# Two Helices Against a Heavy Metal Sensor: A Study in Side-Chain Recognition

A single tyrosine stood out on the surface examined here: it was the only aromatic side chain the target offered to its binder. Around it lay a long helical face of leucine, isoleucine and methionine, crossed by charged and amide side chains. The target was the periplasmic heavy metal sensor from Rhodospirillales, and the binder was a small protein built from two helices. Every structure and every outcome below is a prediction model's reading of the interface; nothing was measured at the bench.

Target sequence: MTYRFAMITLSALILCSGAAYAQEATPIPAGPALSVDELRGCLCEEPKLEAARQDIAMRRAILDERQAQLTALDGQIAQRRKTLDPNDLIGQELLKNSMAQAAALRDLIQSYVRLSLNQAVSDYNAMASNYTATCVNRPRYAYDVDMAKKDLVCPLP

Starting binder sequence: NLIIQTIQDIIFHIKQLKFYFKLLKKAGKNKKSRKEVKQQIKQTIKQIIKYLKDLKKEIKKFIKKELKRGNNYLFF

Computed backbone of the complex, before any changes:
Amino acid sequence: MTYRFAMITLSALILCSGAAYAQEATPIPAGPALSVDELRGCLCEEPKLEAARQDIAMRRAILDERQAQLTALDGQIAQRRKTLDPNDLIGQELLKNSMAQAAALRDLIQSYVRLSLNQAVSDYNAMASNYTATCVNRPRYAYDVDMAKKDLVCPLP
Amino acid sequence: NLIIQTIQDIIFHIKQLKFYFKLLKKAGKNKKSRKEVKQQIKQTIKQIIKYLKDLKKEIKKFIKKELKRGNNYLFF
């Protein structure tokens, strides 16, 4: 099995949501429009979504690096097994140490690095779903959007 | 998180360095064994230096984020 697939990106889903509103594309919908304060909250949510995407990319890069390290270590172990003299006590110690490193690296990947990435993806999906429901799928007036952008200051968490 | 993980990586490689120095002592005057162990010591030192550089970057990033957080506390 190789781990060379899978440039599965989640960023494509967000690219479509930024252009969802129109000034007068349809008659007034039955539900309430976003207020200026709600629109300010939505505008301030966008950088948090971007930060979450960047966190996923960072954790993916860490996973890829650790997997590459394990592959290289397994190759070194295999090469030493091919050439190791049974009477070479120092080489036997080096092999045992390399095998322990590989075992620890496998445990790190499965028990921490993968789970940390999965949590970051889950957190992003929850944020994106909430943003879609509260910011994308509700109508708005152009004047309210303009007002929400004016003097906008986003609080940090 | 990343800072803690980097510190754990440094500690791990320092422990590996101790193991290799002990093994170098066991190798005595055996030229082949000493060469192999010295190679591992050299690689381990390179990894420690790399992780120290990574730690510096992560600490700088953390400090920058905390300074920006302080600047963005505007209530009225």

The tyrosine was the target's Y112. In the starting model, the binder's helix 1 ran from Y112, met by binder Q5, past R66, N97 and Q101 to a greasy patch at I90 and L94. Helix 2 supplied charged partners for the target's R80 and E65, and its far end reached L156.

## The charged rim and the amide pair

The first candidate carried three changes on helix 2: E36->K + V37->I + Y51->F in the binder — predicted to weaken binding to the target. E36 had formed a salt bridge with the target's R80, despite sitting near the like-charged D88. K36 lost that bridge and made only slight contact with D88. I37 settled against I90, while F51 lost its predecessor's light contact with R66 and Q69. Y20's hydrogen bond to N97 and K50's salt bridge with E65 also vanished. Lysine's positive charge probably suited R80 poorly, though the changes were not separated. The starting design stayed the best design so far.

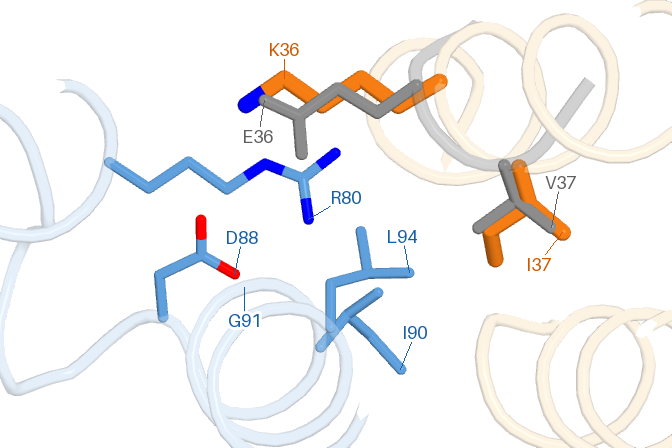
Binder changes E36->K and V37->I near target residues R80, D88, I90 and L94, with the old side chains gray, the new ones orange and the target's residues blue. The close-ups each come from a single predicted structure, whose polar contacts are dashed; the text goes by what most predictions agree on, which may be fewer bonds.

Under F12->W + Q16->F + Y51->I, the predicted affinity of this binder moved far downward. On helix 1, W12 shifted from the target's Q101 to A104. F16 still lay against Q101 but gave up the hydrogen bonds Q16 had made to N97 and Q101. On helix 2, I51 made no lasting contact. A likely factor was that phenylalanine's side chain could not replace glutamine's hydrogen bonds. The starting design was kept.

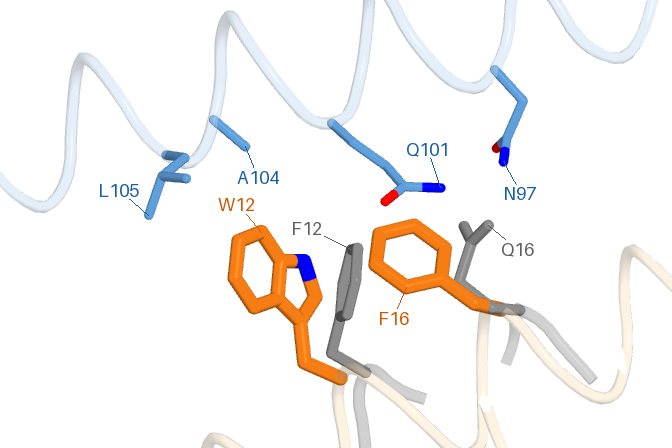
Binder changes Q16->F and F12->W beside target residues N97, Q101 and A104.

The interaction made by the Q16->L + E36->K + K50->R variant was predicted to lose strength against the best design so far. L16 kept its contact with Q101 but not the hydrogen bonds. K36 now formed a salt bridge with D88 in place of E36's bridge to R80, and R50 lost K50's bridge to E65. R69 gained contact with P157, while Y20 lost its hydrogen bond to N97. Leucine's nonpolar side chain probably left the amide pair, N97 and Q101, poorly served. Nothing was carried forward.

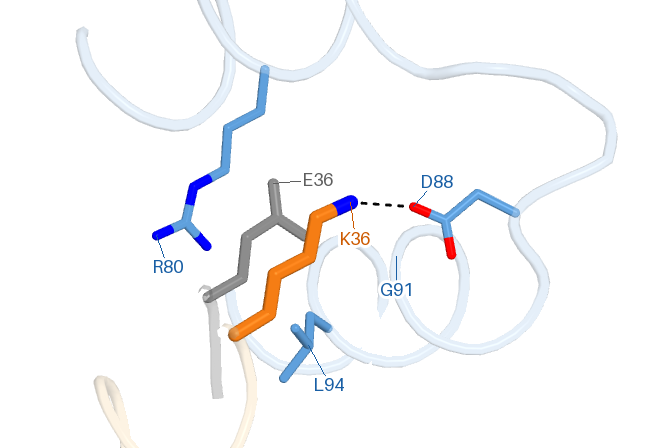
Binder change E36->K near target residues R80, D88 and L94.

Affinity of the binder for the target following N1->D + F12->H + R69->N, with the best design so far as reference, was predicted to be maintained. D1, in the loop before helix 1, touched Y112 as lightly as N1 had. H12 kept only a slight contact with Q101, and N69, near the end of helix 2, only a slight one with L156. The contacts did not explain why this thinning cost nothing. The starting design remained the reference.

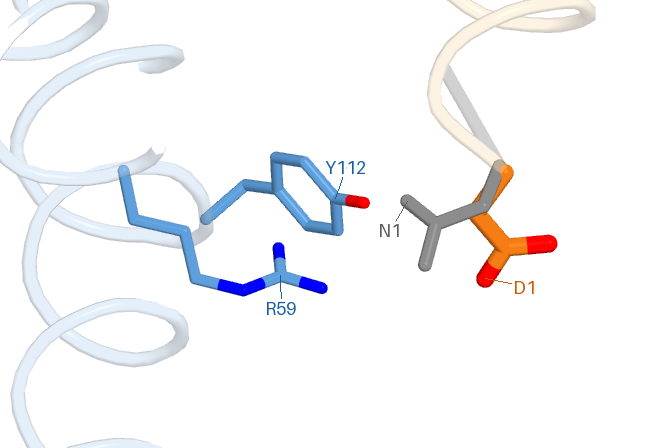
Binder change N1->D near target residues R59 and Y112.

## The greasy patch and the tyrosine end

The next candidate combined F12->Q + L23->V + V37->A in the binder — predicted to weaken binding to the target. L23, on helix 1, had covered I90, E93 and L94; V23 reached only L94. Q12 and A37 made no lasting contact, and A27 came away from I90. New contacts appeared, with F19 and E36 against L94 and a salt bridge between K26 and E93, while E36 no longer sat close to D88. Valine's shorter side chain probably filled the patch less well. The starting design stood.

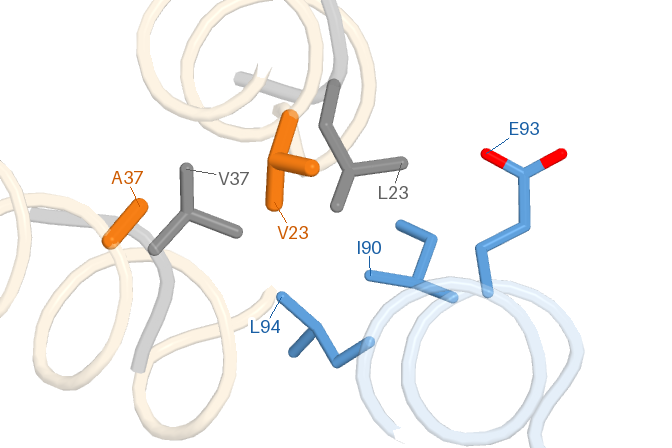
Binder changes L23->V and V37->A near target residues I90, E93 and L94.

Under D9->S + F19->W + Y51->F, the predicted affinity of this binder moved downward. D9, on helix 1, had formed a salt bridge with the target's R66; S9 made no lasting contact. W19 held F19's place against E93 and N97, and F51 touched R66 only lightly. K32 gained a salt bridge with D88, but F12 and Q16 both came away from Q101. Uncharged serine could not pair with R66, which may have contributed. Again nothing was carried forward.

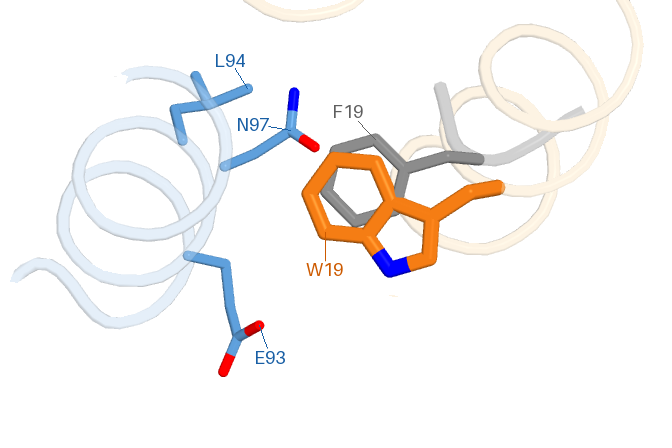
Binder change F19->W near target residues E93, L94 and N97.

The interaction made by the N1->D + F12->Y + H13->W variant was predicted to gain strength over the best design so far. D1 now made a hydrogen bond to Y112 through its backbone, not its new side chain. Y12 touched Q101 and A104 lightly, and W13, where H13 had made no lasting contact, lay against Q101. L2 also reached R59, and E36 reached L94. Tryptophan's large surface plausibly helped, but the gain belonged to the trio. All three changes were carried forward in the new best design so far.

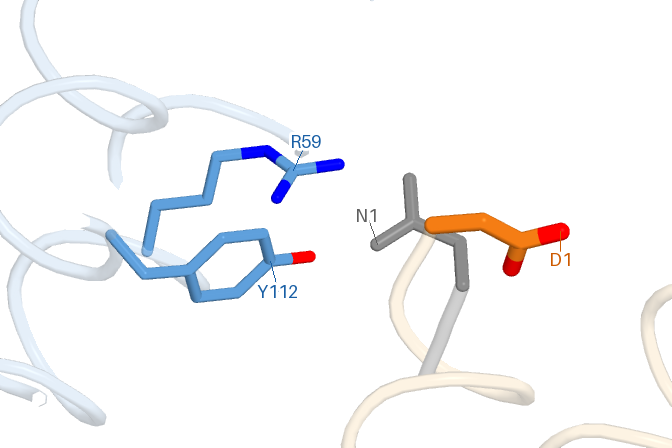
Binder change N1->D near target residues R59 and Y112.

Affinity of the binder for the target following F19->Y + Q40->E + Q43->K, with the best design so far as reference, was predicted to be maintained. Y19 kept F19's contact with N97 and added hydrogen bonds to the backbone and side chain of E93. On helix 2, E40 replaced a light touch on L94 with a salt bridge to R80, and K43 brushed Q76. The contacts did not explain why these additions brought no gain. The changes were not kept.

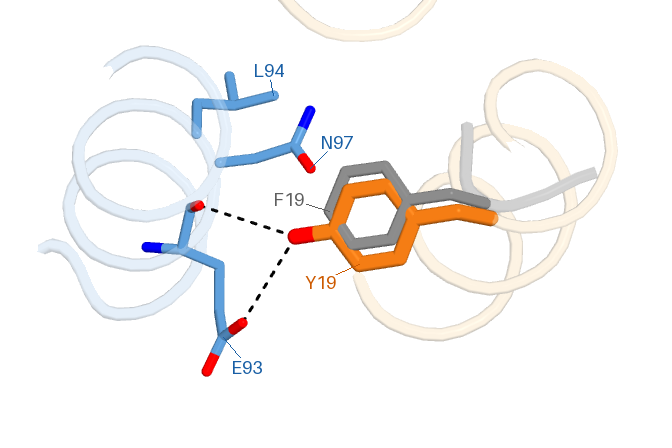
Binder change F19->Y near target residues E93, L94 and N97.

## From the tyrosine to the methionine

Next came Q5->W + Y12->M + K68->I in the binder — predicted to weaken binding to the target. Q5 had rested against Y112; W5 spread over I62, Y112 and V113. M12 lost Y12's light contacts, and I68 lost K68's contact with L156. Also gone were D1's backbone hydrogen bond to Y112, L2's contact with R59 and W13's with Q101. The much larger tryptophan may have disturbed its neighbors. The best design so far was unchanged.

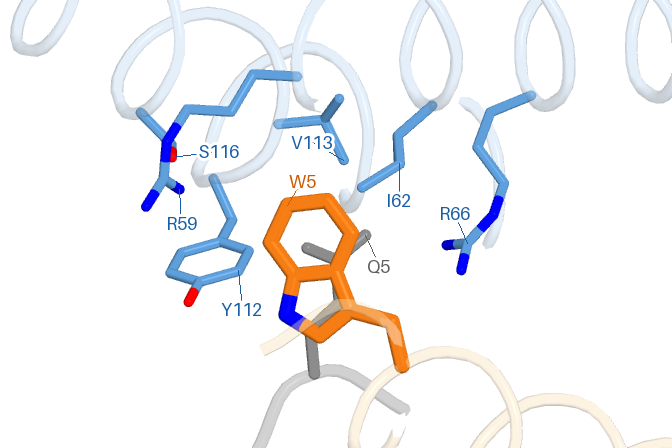
Binder change Q5->W near target residues I62, Y112 and V113.

Under Q47->M + E58->H + K61->R, all on helix 2, the predicted affinity of this binder moved upward. M47 touched the target's Q69 as lightly as Q47 had. H58 kept a slight contact with the target's M58 and added one with I62. R61 lay firmly against M58, which K61 had only grazed. K50 now also rested against E65, although D54 came near that same negative charge. Arginine's larger side chain may have covered the methionine better, but the three changes shared the credit. All were carried forward in the new best design so far.

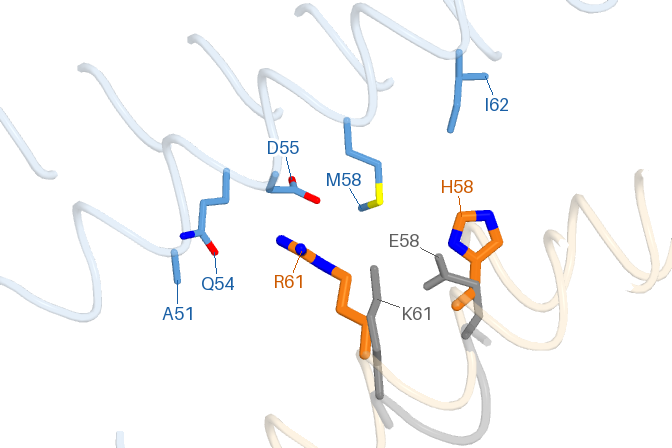
Binder changes K61->R and E58->H near target residues M58 and I62.

The interaction made by the D9->P + L23->F + E36->V variant was predicted to lose much strength against the best design so far. The replaced residues had provided the salt bridge to R66, the cover over I90, E93 and L94, and the salt bridge to R80. The model gave no trustworthy placement for the new side chains, so their contacts could not be read. Proline commonly disrupts helices, and position 9 lay within helix 1, so this was a plausible cause. The variant was set aside.

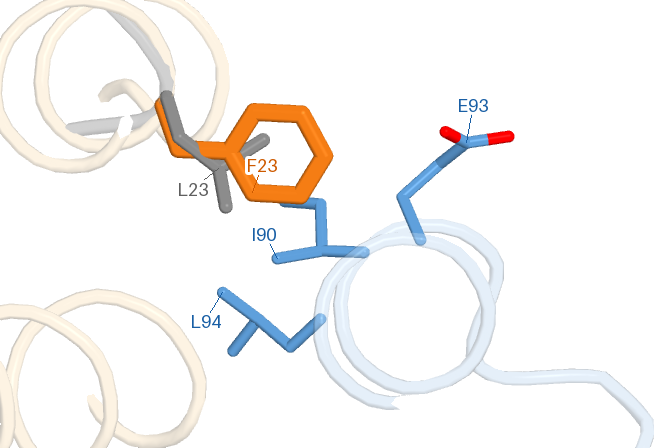
Binder change L23->F near target residues I90, E93 and L94.

## The edge of the greasy patch

Affinity of the binder for the target following S33->G + K38->L + Q43->H, with the best design so far as reference, was predicted to be maintained. S33, at the start of helix 2, had rested against I90; G33, having no side chain beyond a hydrogen, touched it only slightly. Positions 38 and 43 made no lasting contact before or after. W13 came away from Q101, and the contacts did not show why that loss cost nothing. The reference stayed the same.

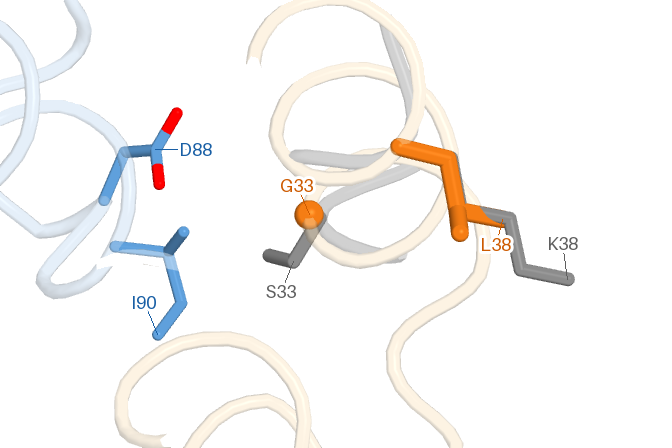
Binder changes S33->G and K38->L near target residues D88 and I90.

The following candidate had L23->M + E36->L + Q40->R in the binder — predicted to weaken binding to the target. M23 kept contact with E93 but lost I90 and L94. L36 touched R80 and L94 only lightly, while R40 sat near the like-charged R80 and hydrogen-bonded to S98. A27 came away from I90, W13 from Q101, and Y20 lost a hydrogen bond to Q101. Uncharged leucine could not replace glutamate's bridge to R80, a probable part of the loss. No change was adopted.

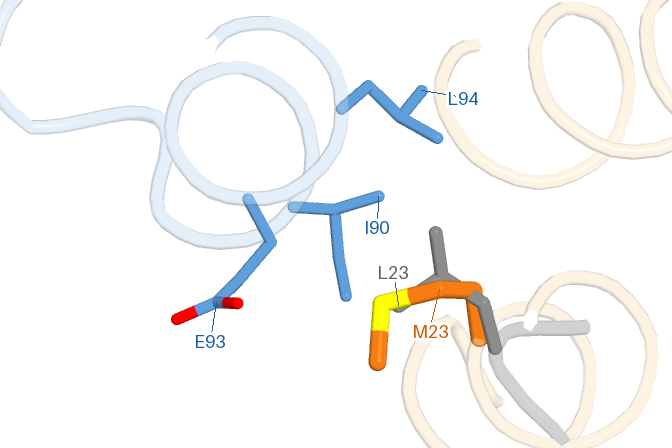
Binder change L23->M near target residues I90, E93 and L94.

Under L2->I + Q16->L + Q40->H, the predicted affinity of this binder moved downward. L2, at the start of helix 1, had touched M58, R59 and I62; I2 kept only I62. L16 stayed against Q101 without Q16's hydrogen bonds to N97 and Q101. H40 rested more firmly on L94, but W13 lost Q101. The missing hydrogen bonds at position 16 probably mattered. The best design so far held its place.

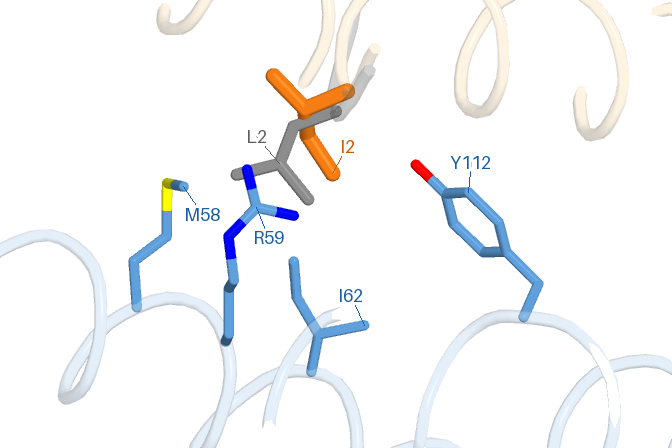
Binder change L2->I near target residues M58, R59 and I62.

## The two ends of the interface

The interaction made by the Q5->L + F19->Y + Q43->H variant was predicted to keep the strength of the best design so far. L5 stayed against Y112 and added L108. Y19 kept N97 and hydrogen-bonded to the backbone of E93, while H43 made no lasting contact. Y12 gained a hydrogen bond to Q101, and L74 reached V153. Against this, W13 and Q16 lost their contacts with Q101. Gains and losses may have balanced. The changes were not carried forward.

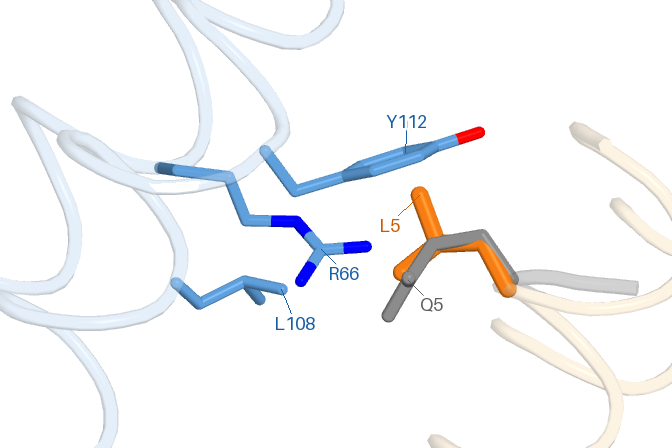
Binder change Q5->L near target residues L108 and Y112.

Affinity of the binder for the target following D1->W + S33->T + F75->W, with the best design so far as reference, was predicted to decrease greatly. D1 had formed a salt bridge with R59 and a backbone hydrogen bond to Y112; W1 instead lay against R59, Y112 and S116. T33 kept I90. W75, near the end of helix 2, moved from a light touch on V153 to P47 and L152. L2 lost R59, W13 lost Q101, and Y20 lost its hydrogen bond to Q101. Tryptophan carried no charge to pair with R59, one possible reason. The reference was retained.

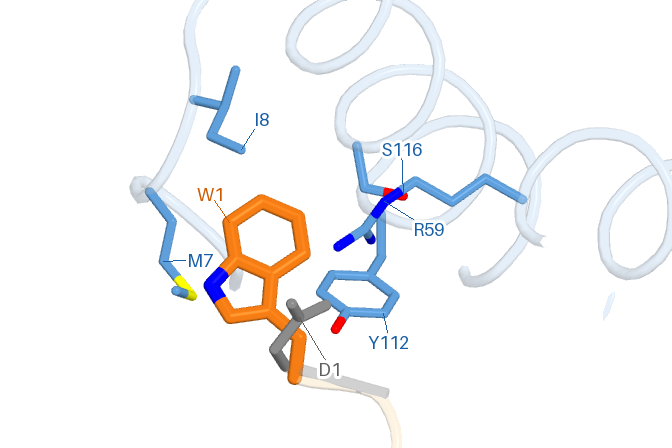
Binder change D1->W near target residues R59, Y112 and S116.

Another candidate joined F19->S + A27->S + V37->I in the binder — predicted to weaken binding to the target. S19 exchanged F19's packing for a hydrogen bond to N97. S27 only grazed I90, though I37 now pressed on L94. Q5 reached V113, Q8 reached Y112, and Y12 hydrogen-bonded to the backbone of Q101. Lost were D1's backbone hydrogen bond to Y112, W13's contact with Q101 and Q16's hydrogen bond to N97. Polar serine was probably a poorer match than alanine for greasy I90. Nothing was adopted.

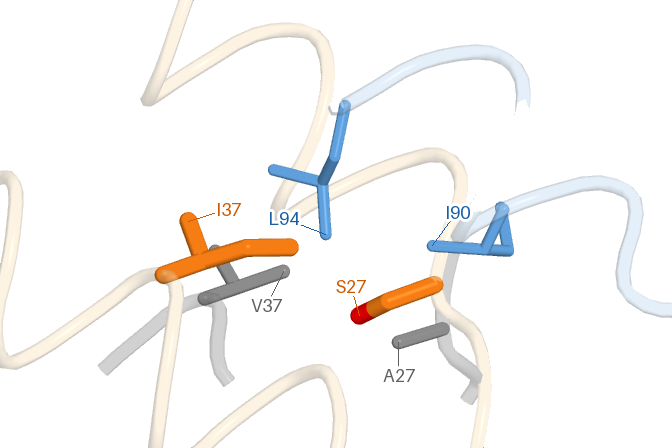
Binder changes V37->I and A27->S near target residues I90 and L94.

Under K32->H + S33->G + Y73->L, the predicted affinity of this binder did not move. H32 lost K32's salt bridge with D88, G33 made only slight contact with I90, and L73, near the end of helix 2, lost Y73's contact with L156. The contacts did not explain how three losses could pass without a penalty. The best design so far was kept.

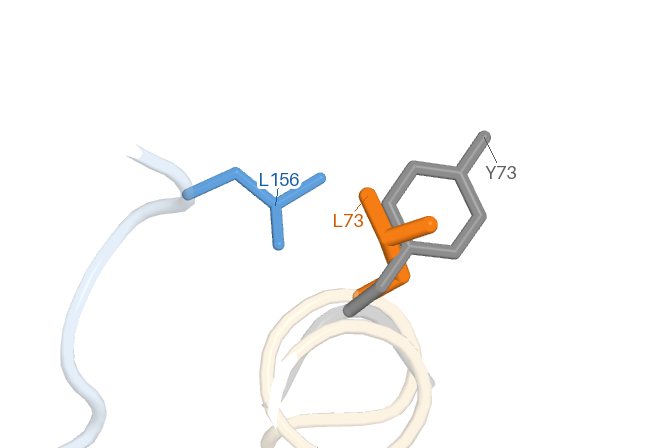
Binder change Y73->L near target residue L156.

The interaction made by the A27->F + H58->Y + Y73->V variant was predicted to lose strength against the best design so far. F27 covered both L89 and I90, and Y58 lay more firmly on the target's M58. V73 exchanged L156 for a slight touch on V153. W13 came away from Q101, and Y20 lost its hydrogen bond there. Phenylalanine, far larger than alanine, may have crowded the patch. The changes were not kept.

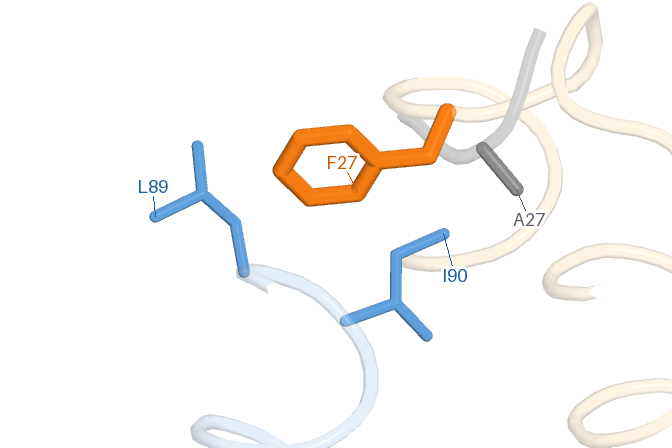
Binder change A27->F near target residues L89 and I90.

The overall best was therefore the design carrying N1->D + F12->Y + H13->W + Q47->M + E58->H + K61->R, predicted to bind far more strongly than the start.

Final binder sequence: DLIIQTIQDIIYWIKQLKFYFKLLKKAGKNKKSRKEVKQQIKQTIKMIIKYLKDLKKHIKRFIKKELKRGNNYLFF

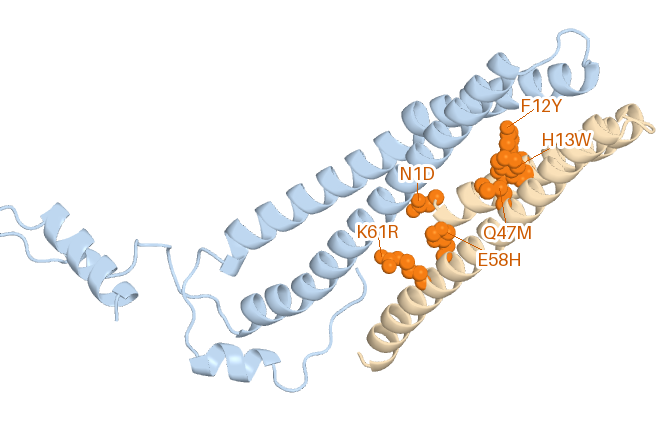
The whole final complex, with the target pale blue, the binder pale orange and the side chains that differ from the start shown as orange spheres.

## What this target wants from a binder

The predictions favor acidic side chains facing the target's arginines: D9 for R66 and E36 for R80. Every replacement tried at either position came in a weaker candidate, though always with other changes. D1, opposite R59, belonged to one neutral and one improved trio, while W1 appeared in a far weaker one.

Between the charges, the predictions favor Q16, which can hydrogen-bond to N97 and Q101; leucine and phenylalanine there accompanied losses. At the greasy patch they favor L23 over valine, methionine or phenylalanine, and small, nonpolar A27 over serine or phenylalanine. Position 19 accepted phenylalanine or tyrosine, whereas tryptophan and serine came with losses. Position 5 accepted glutamine or leucine, but not clearly tryptophan.

Y12 with W13, and M47 with H58 and R61, arrived in improved groups, so their separate worth is unknown. W13's contact with Q101 also disappeared in candidates that held their predicted strength. Positions 33 and 43 looked tolerant, although T33 appeared in a far weaker group. The predictions advise against proline within helix 1, loss of the acidic partners, and trading the central glutamine for a greasy side chain.